The target is 8-oxo-dGTP diphosphatase from Gammaproteobacteria: MPNTAPEPGYIAVAAAVIVDGTGRCLLSYRHSGQHQGDCWEFPGGKLEPGESAEQALRRELHEELGITAEIGPLLHQQQHRYSDKSVQLFFFQVERWRGEPTGREGQPLSWQHVAALKPEQFPAANRELVAQLQRAERSPSAARD

The starting design is a 63-residue minibinder: RSRAERRRAVLRAMRRLQRRNPPEPGRELIFSLDPSVISPELFARAKELLPDAEVRLVPRPPR

Predicted structure:
């Protein structure tokens, strides 16, 4: 029974916490012309039919960033309900990849220290993960929940 | 869409990004530019607006 299979009625999304080993993670910027723009977000996208979350994330990171990533452990998942749809999000750690991250869709990218992330610069659905990452930076033993 | 219009759109995007995301120590930005809009003037403006950005050239993807 796959833990990352989407539930019926939910739009499944996979996203990556790409880390460089210095306390920084890689973020992608939504342009102002996009839906809910002017936010940083964790790179990723919707699952296609028949994909696992890991398969979708590997494909999306290649398409968006031009990297071939090794998908690490699932860090967090959550469901988020909007008035017109429900989303199930799967967040994976990524520590290793081939290639140099580049905004292949024209989007800006940023390496930012986790301790310096600002929740208001993220979509609402990403803010719980941001808070978790920042708590883990302040107290590494707490991150073992 | 003329080259001048595309260049102005890039500058607007840079200004908006800079206003909402002022530079911070330790942060790195990676900004992608289509080679078709590059000019020395655009590069000079990019360095002024986004001093912490590394600019990468991204060719238009094939259709």
């Amino acid at each position: 029974m796959p833990n990352t299979a989407p539930e019926p009625g939910y739009i499944a999304v996979a996203a990556a916490v790409i880390v460089d080993g210095t306390g920084r993670c890689l973020l992608s910027y939504r342009h102002s012309g996009q839906h809910q723009g002017d936010c940083w977000e964790f790179p990723g996208g919707k699952l296609e039919p028949g994909e696992s979350a890991e398969q979708a994330l590997r494909r999306e990171l290649h398409e968006e960033l031009g990297i071939t990533a090794e998908i690490g452990p699932l860090l967090h998942q959550q469901q988020h309900r909007y008035s017109d749809k429900s989303v199930q999000l799967f967040f994976f750690q990524v520590e290793r990849w081939r290639g140099e991250p580049t905004g292949r869709e024209g989007q800006p990218l940023s390496w930012q220290h986790v301790a310096a992330l600002k929740p208001e610069q993220f979509p609402a659905a990403n803010r719980e993960l941001v808070a978790q990452l920042q708590r883990a930076e302040r107290s590494p033993s707490a991150a073992r929940d | 869409r003329s080259r001048a219009e595309r260049r102005r759109a890039v500058l607007r995007a840079m200004r908006r990004l800079q206003r909402r995301n002022p530079p911070e120590p330790g942060r790195e930005l990676i900004f992608s530019l289509d080679p078709s809009v590059i000019s020395p003037e655009l590069f000079a403006r990019a360095k002024e607006l986004l001093p912490d950005a590394e600019v990468r050239l991204v060719p238009r993807p094939p259709r």

In the starting model, the binder's first helix lies against target Tyr29, Asp38 and Pro108. Its first strand pairs with the backbone of target Leu109 and Trp111 and rests a side chain on target Trp40. Salt bridges reach target Arg24, Asp38, Glu100 and Lys118. All structures and binding effects described here are computed predictions, not laboratory measurements.

## Variant 1: R16Q

Q: Binder Arg16, in the first helix, lies against target Ser32 and Asp38 and forms a salt bridge with the latter. What does R16Q do?

A: Predicted affinity is far lower, and the starting design remains the running best. Gln16 only grazes target Asp38. Glutamine is shorter and uncharged, so the loss of both the salt bridge and the packing is the likely cause.

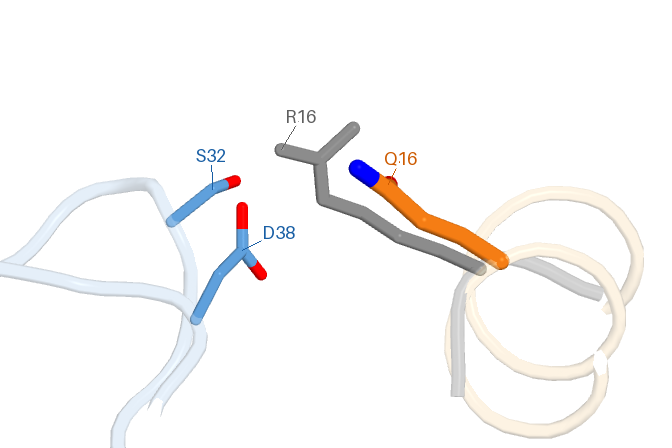
R16Q is shown with the old side chain in gray, the new one in orange, and target Ser32 and Asp38 in blue. Each close-up shows one of several predicted models, with close polar atoms joined by dashes; a bond that most other predictions lack is treated as absent in the text.

## Variant 2: L29D

Q: Binder Leu29, in the first strand, rests on target Trp40. How does L29D fare?

A: It gives much lower predicted affinity and is dropped. The binder can no longer be placed with confidence, so the contacts of Asp29 are unknown. A charged carboxylate is probably a poor substitute for a hydrophobic side chain against a tryptophan ring.

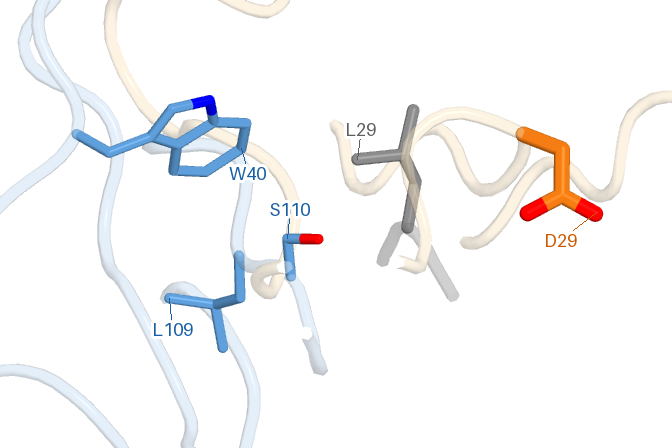
L29D is laid onto the earlier design's pose, with target Trp40, Leu109 and Ser110.

## Variant 3: A13L/L17I

Q: In the binder's first helix, Ala13 makes no consistent target contact, while Leu17 touches target Tyr29 and Pro108. What follows from A13L/L17I?

A: Predicted affinity is higher, and this variant becomes the running best. Leu13 and Ile17 both contact target Tyr29 and Pro108. The larger side chain at position 13 plausibly covers more of this hydrophobic patch, but the changes come together, so neither can take the credit alone.

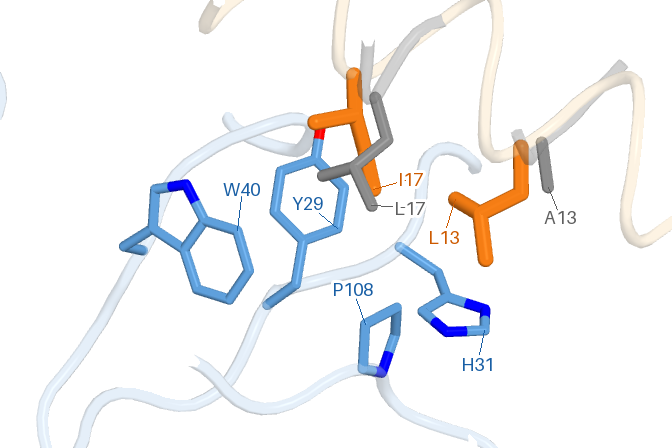
A13L/L17I is shown with target Tyr29, His31, Trp40 and Pro108.

## Variant 4: N21H

Q: In the running best, binder Asn21, just past the first helix, touches target Trp40 and hydrogen-bonds to the backbone of target Asp38. What is the effect of N21H?

A: The change is carried forward with higher predicted affinity. His21 keeps both interactions and also reaches target Tyr29 and Gln121. Its ring seems to add packing surface while still serving as a hydrogen-bond partner. Elsewhere, binder Glu28 and Leu29 gain packing against target Trp111 and Ser110, respectively, and binder Arg27 loses its hold on target Gln112.

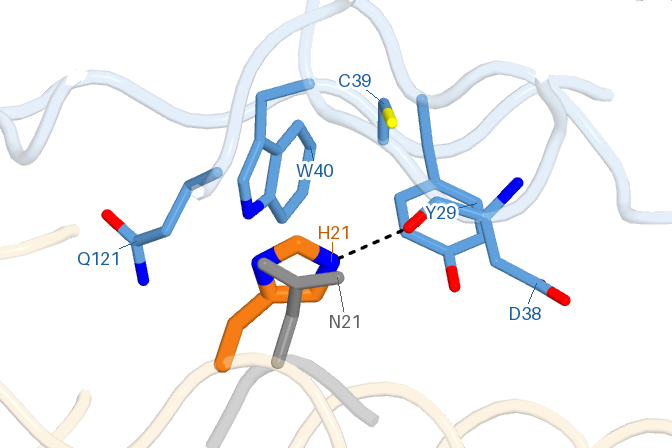
N21H is shown with target Tyr29, Asp38, Cys39, Trp40 and Gln121.

## Variant 5: P25L/P62K

Q: Binder Pro25 and Pro62 both sit in loops. The first has no lasting target contact, and the second brushes target Arg104. How does P25L/P62K compare with the running best?

A: Predicted affinity is far lower, so both prolines stay. Leu25 just reaches target His113, and Lys62 makes no stable contact. Some contacts appear elsewhere, but binder Leu13 loses its packing on target Tyr29 and Pro108, as does binder Arg16 on target Asp38. Proline restricts the backbone, so one or both may help hold the binder's shape.

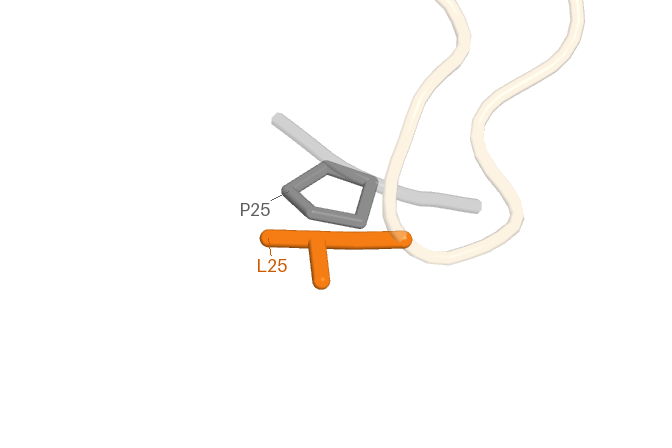
P25L is shown, with no target residue close enough to draw.

## Variant 6: V37I

Q: Binder Val37 is a loop residue with no regular target contact. What happens with V37I?

A: Predicted affinity is about the same, and the running best stands. Ile37 does not engage the target either, although binder Arg27 regains contact with target Gln112. The extra carbon probably has no target surface to cover.

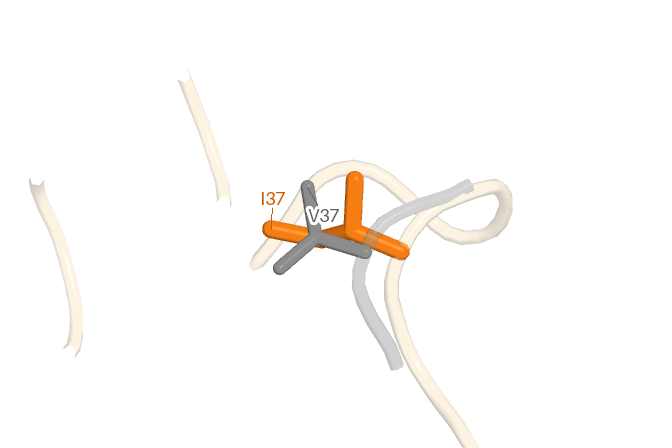
V37I is shown, with no target residue near enough to include.

## Variant 7: H21W/R63Y

Q: Binder His21 touches target Tyr29, Trp40 and Gln121 and hydrogen-bonds to the backbone of target Asp38. The binder's C-terminal Arg63 hydrogen-bonds to the backbone of target Arg104. What does H21W/R63Y do?

A: The pair lowers predicted affinity sharply and is discarded. Trp21 keeps the packing partners but loses the hydrogen bond, while Tyr63 only skims target Arg104. Other contacts shift too, including a loss of packing between binder Arg16 and target Asp38. Either missing hydrogen bond, or the bulk of tryptophan, could be responsible.

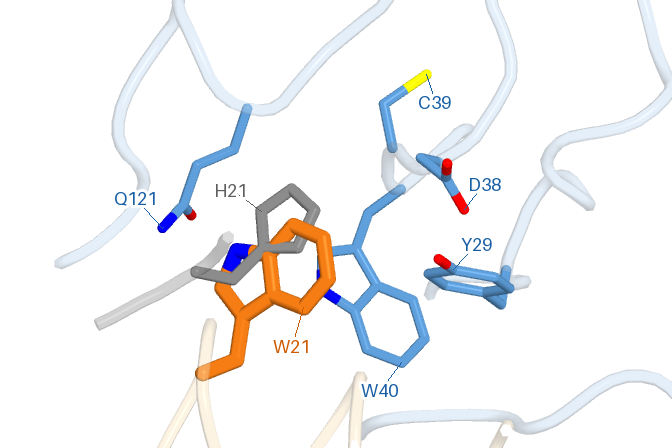
H21W is shown with target Tyr29, Asp38, Cys39, Trp40 and Gln121.

## Variant 8: R20F/V37I

Q: In the running best, binder Arg20 in the first helix makes only light contact with target Asp38, and binder Val37 has no steady partner. What comes of R20F/V37I?

A: There is little difference in predicted affinity, and neither change is kept. Phe20 lies against target Asp38, while Ile37 still has no partner. Binder Arg16 loses its packing on that aspartate as a few contacts form elsewhere, so gains and losses may cancel.

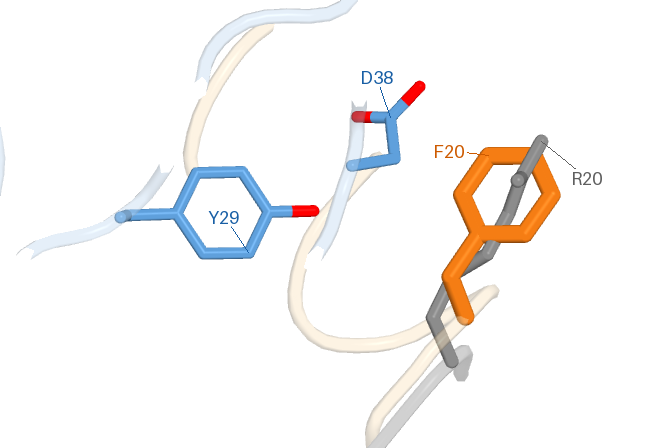
R20F is shown with target Tyr29 and Asp38.

## Variant 9: S32D

Q: Binder Ser32, in the first strand, sits against target Gly103 and hydrogen-bonds to its backbone. How does S32D fare?

A: Predicted affinity is much lower, and serine stays. Asp32 still hydrogen-bonds to target Gly103 but now leans on target Thr102. The contacts alone do not explain so large a drop. One possibility is that a carboxylate is costly to place against this target loop, close to its acidic Glu100.

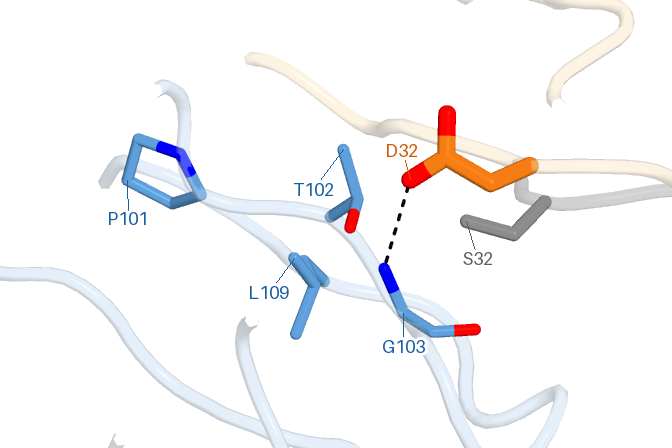
S32D is shown with target Pro101, Thr102, Gly103 and Leu109.

## Variant 10: R27D

Q: Binder Arg27, in the loop before the first strand, makes glancing contact with target Ser110, Trp111 and Gln112. What is the result of R27D?

A: Higher predicted affinity makes this the new running best. Asp27 settles against target Gln112. Binder Ile17 also gains contact with target Trp40, while binder His21 loses target Gln121. A short polar side chain may fit here more easily than a long, positively charged one.

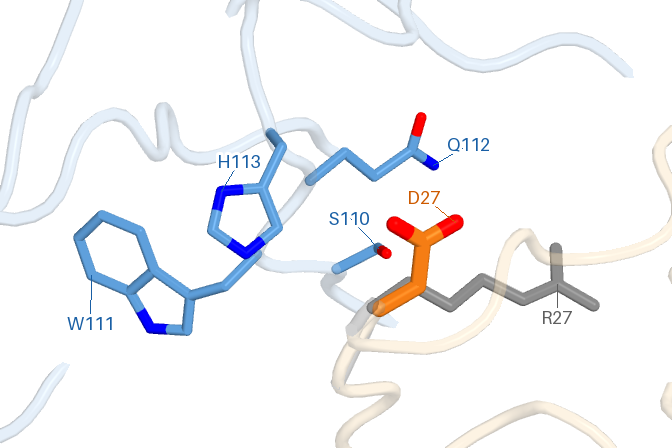
R27D is shown with target Ser110, Trp111, Gln112 and His113.

## Variant 11: E24D

Q: Binder Glu24, in the same loop, forms a salt bridge with target Lys118. What does E24D do?

A: It leaves predicted affinity essentially unchanged, and Glu24 is retained. Asp24 makes the same salt bridge, presumably because the flexible lysine can meet an acid of either length.

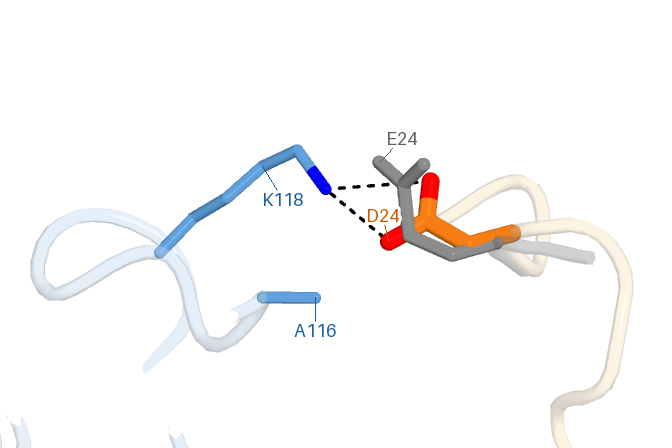
E24D is shown with target Ala116 and Lys118.

## Variant 12: G26Q

Q: Binder Gly26, also in this loop, lies just within reach of target Arg24. What follows from G26Q?

A: Predicted affinity stays about level, so the running best is unaltered. Gln26 makes only faint contact with target Arg24, Trp111 and His113, apparently too little to matter.

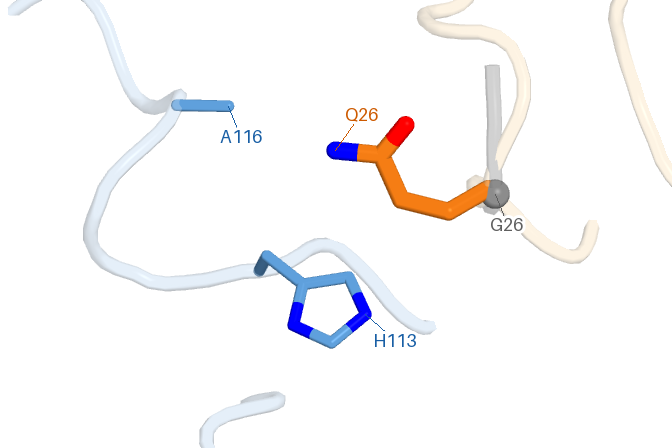
G26Q is shown with target His113 and Ala116.

## Variant 13: L13F

Q: Binder Leu13, in the first helix, rests on target Tyr29 and Pro108. How does L13F compare?

A: Predicted affinity is lower, and leucine stays. Phe13 keeps both partners and adds target His31, but binder Ile17 loses contact with target Trp40. The larger, rigid ring may disturb how the helix sits, outweighing the contact it adds.

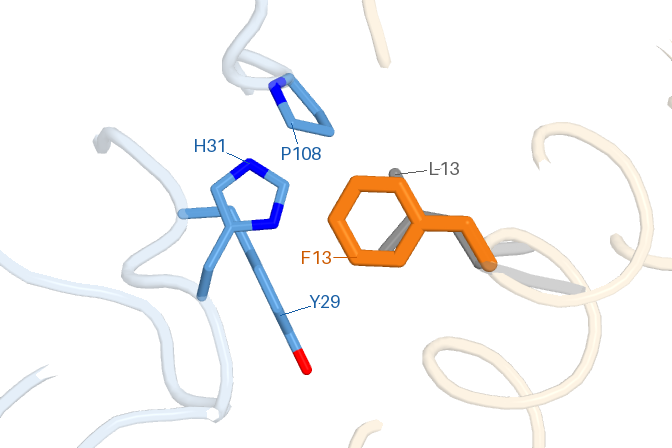
L13F is shown with target Tyr29, His31 and Pro108.

## Variant 14: D27N

Q: Binder Asp27 lies in its loop against target Gln112. What happens with D27N?

A: The two designs have similar predicted affinity, and Asp27 remains. Asn27 keeps the contact and adds a hydrogen bond to the backbone of target His113. Since a neutral amide does about as well, the earlier gain probably reflects a shorter side chain or the removal of arginine's charge more than a need for negative charge.

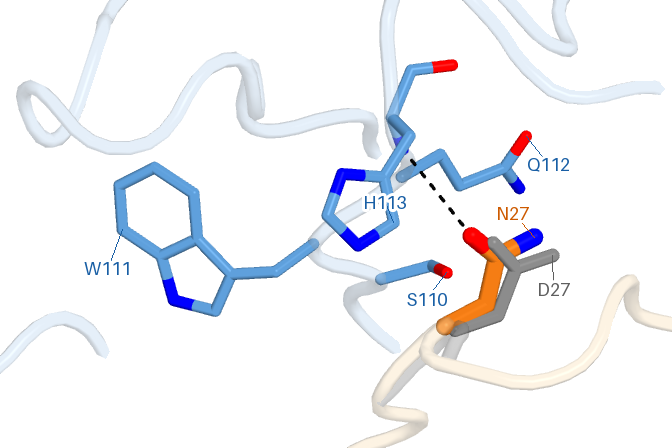
D27N is shown with target Ser110, Trp111, Gln112 and His113.

## Variant 15: D52N

Q: Binder Asp52, in the loop before the second strand, has no persistent target contact. What is the effect of D52N?

A: Predicted affinity hardly moves, and the change is not adopted. Asn52 also lacks a partner, though binder His21 regains contact with target Gln121. The charge at this position seems to matter little.

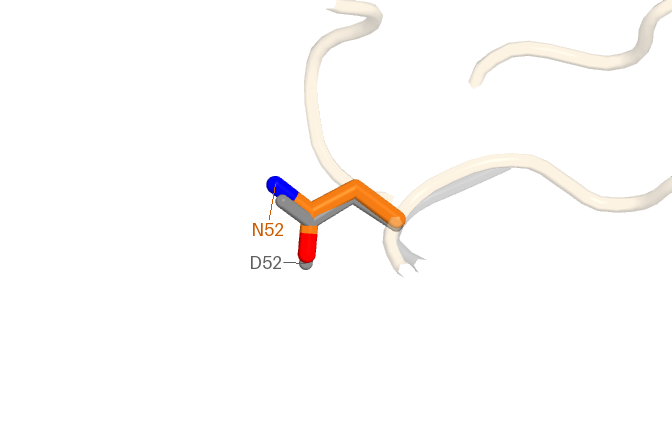
D52N is shown, with no target residue close enough to appear.

## Variant 16: R20L

Q: In the running best, binder Arg20 in the first helix lies against target Asp38 and forms a salt bridge with it. What does R20L do?

A: Predicted affinity is about the same, and Arg20 stays. Leu20 still touches target Asp38 without the salt bridge, and binder His21 picks up target Gln121. This bridge appears dispensable, perhaps because binder Arg16 already pairs with the same aspartate.

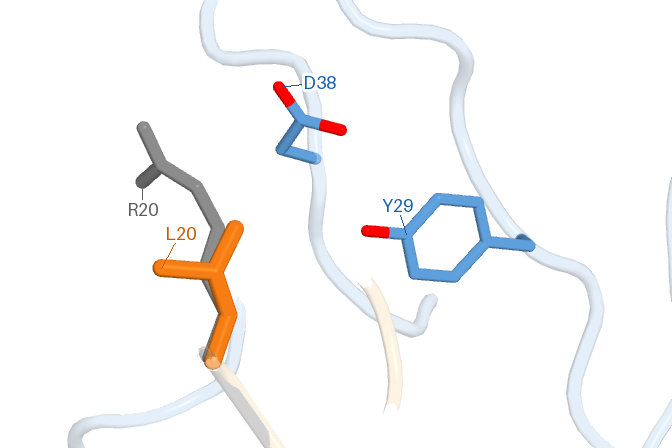
R20L is shown with target Tyr29 and Asp38.

## What the target wants

The overall best design is variant 10, which carries A13L/L17I/N21H/R27D: RSRAERRRAVLRLMRRIQRRHPPEPGDELIFSLDPSVISPELFARAKELLPDAEVRLVPRPPR

Its predicted affinity is far higher than that of the starting design, and its interface is modelled with confidence.

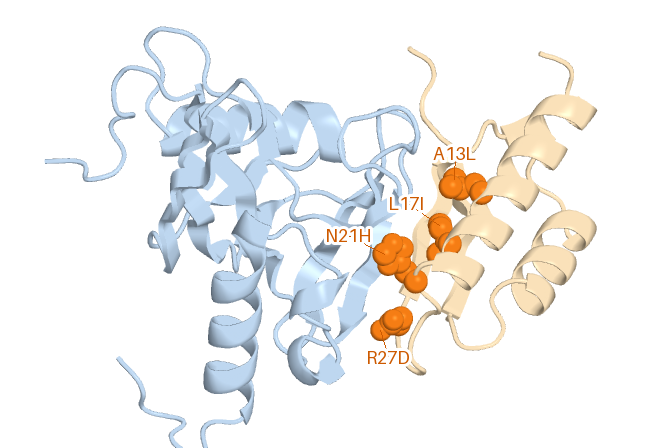
The whole final complex is shown with the target in pale blue, the binder in pale orange, and the side chains that differ from the start as orange spheres.

Along the binder's first helix, the predictions favor medium-sized aliphatic side chains, with Leu13 and Ile17 together covering target Tyr29, Trp40 and Pro108. They favor arginine at binder position 16 to pair with target Asp38, whereas position 20 tolerates hydrophobic replacements. At binder position 21, histidine does best of the residues tried, combining ring packing with a hydrogen bond to the target backbone.

In the binder's first strand, Glu28 and Ile30 pair with the backbone of target Trp111 and Leu109. The predictions favor a hydrophobic Leu29 against target Trp40, a small, neutral Ser32 against target Gly103, and a short polar residue at binder position 27 beside target Gln112. Binder Glu24, Glu28 and Arg56 form salt bridges with target Lys118, Arg24 and Glu100, respectively, though no variant tests their removal.

The predictions argue against aspartate at binder position 29 or 32, glutamine at 16 and phenylalanine at 13. They also disfavor P25L/P62K and H21W/R63Y, each judged only as a pair.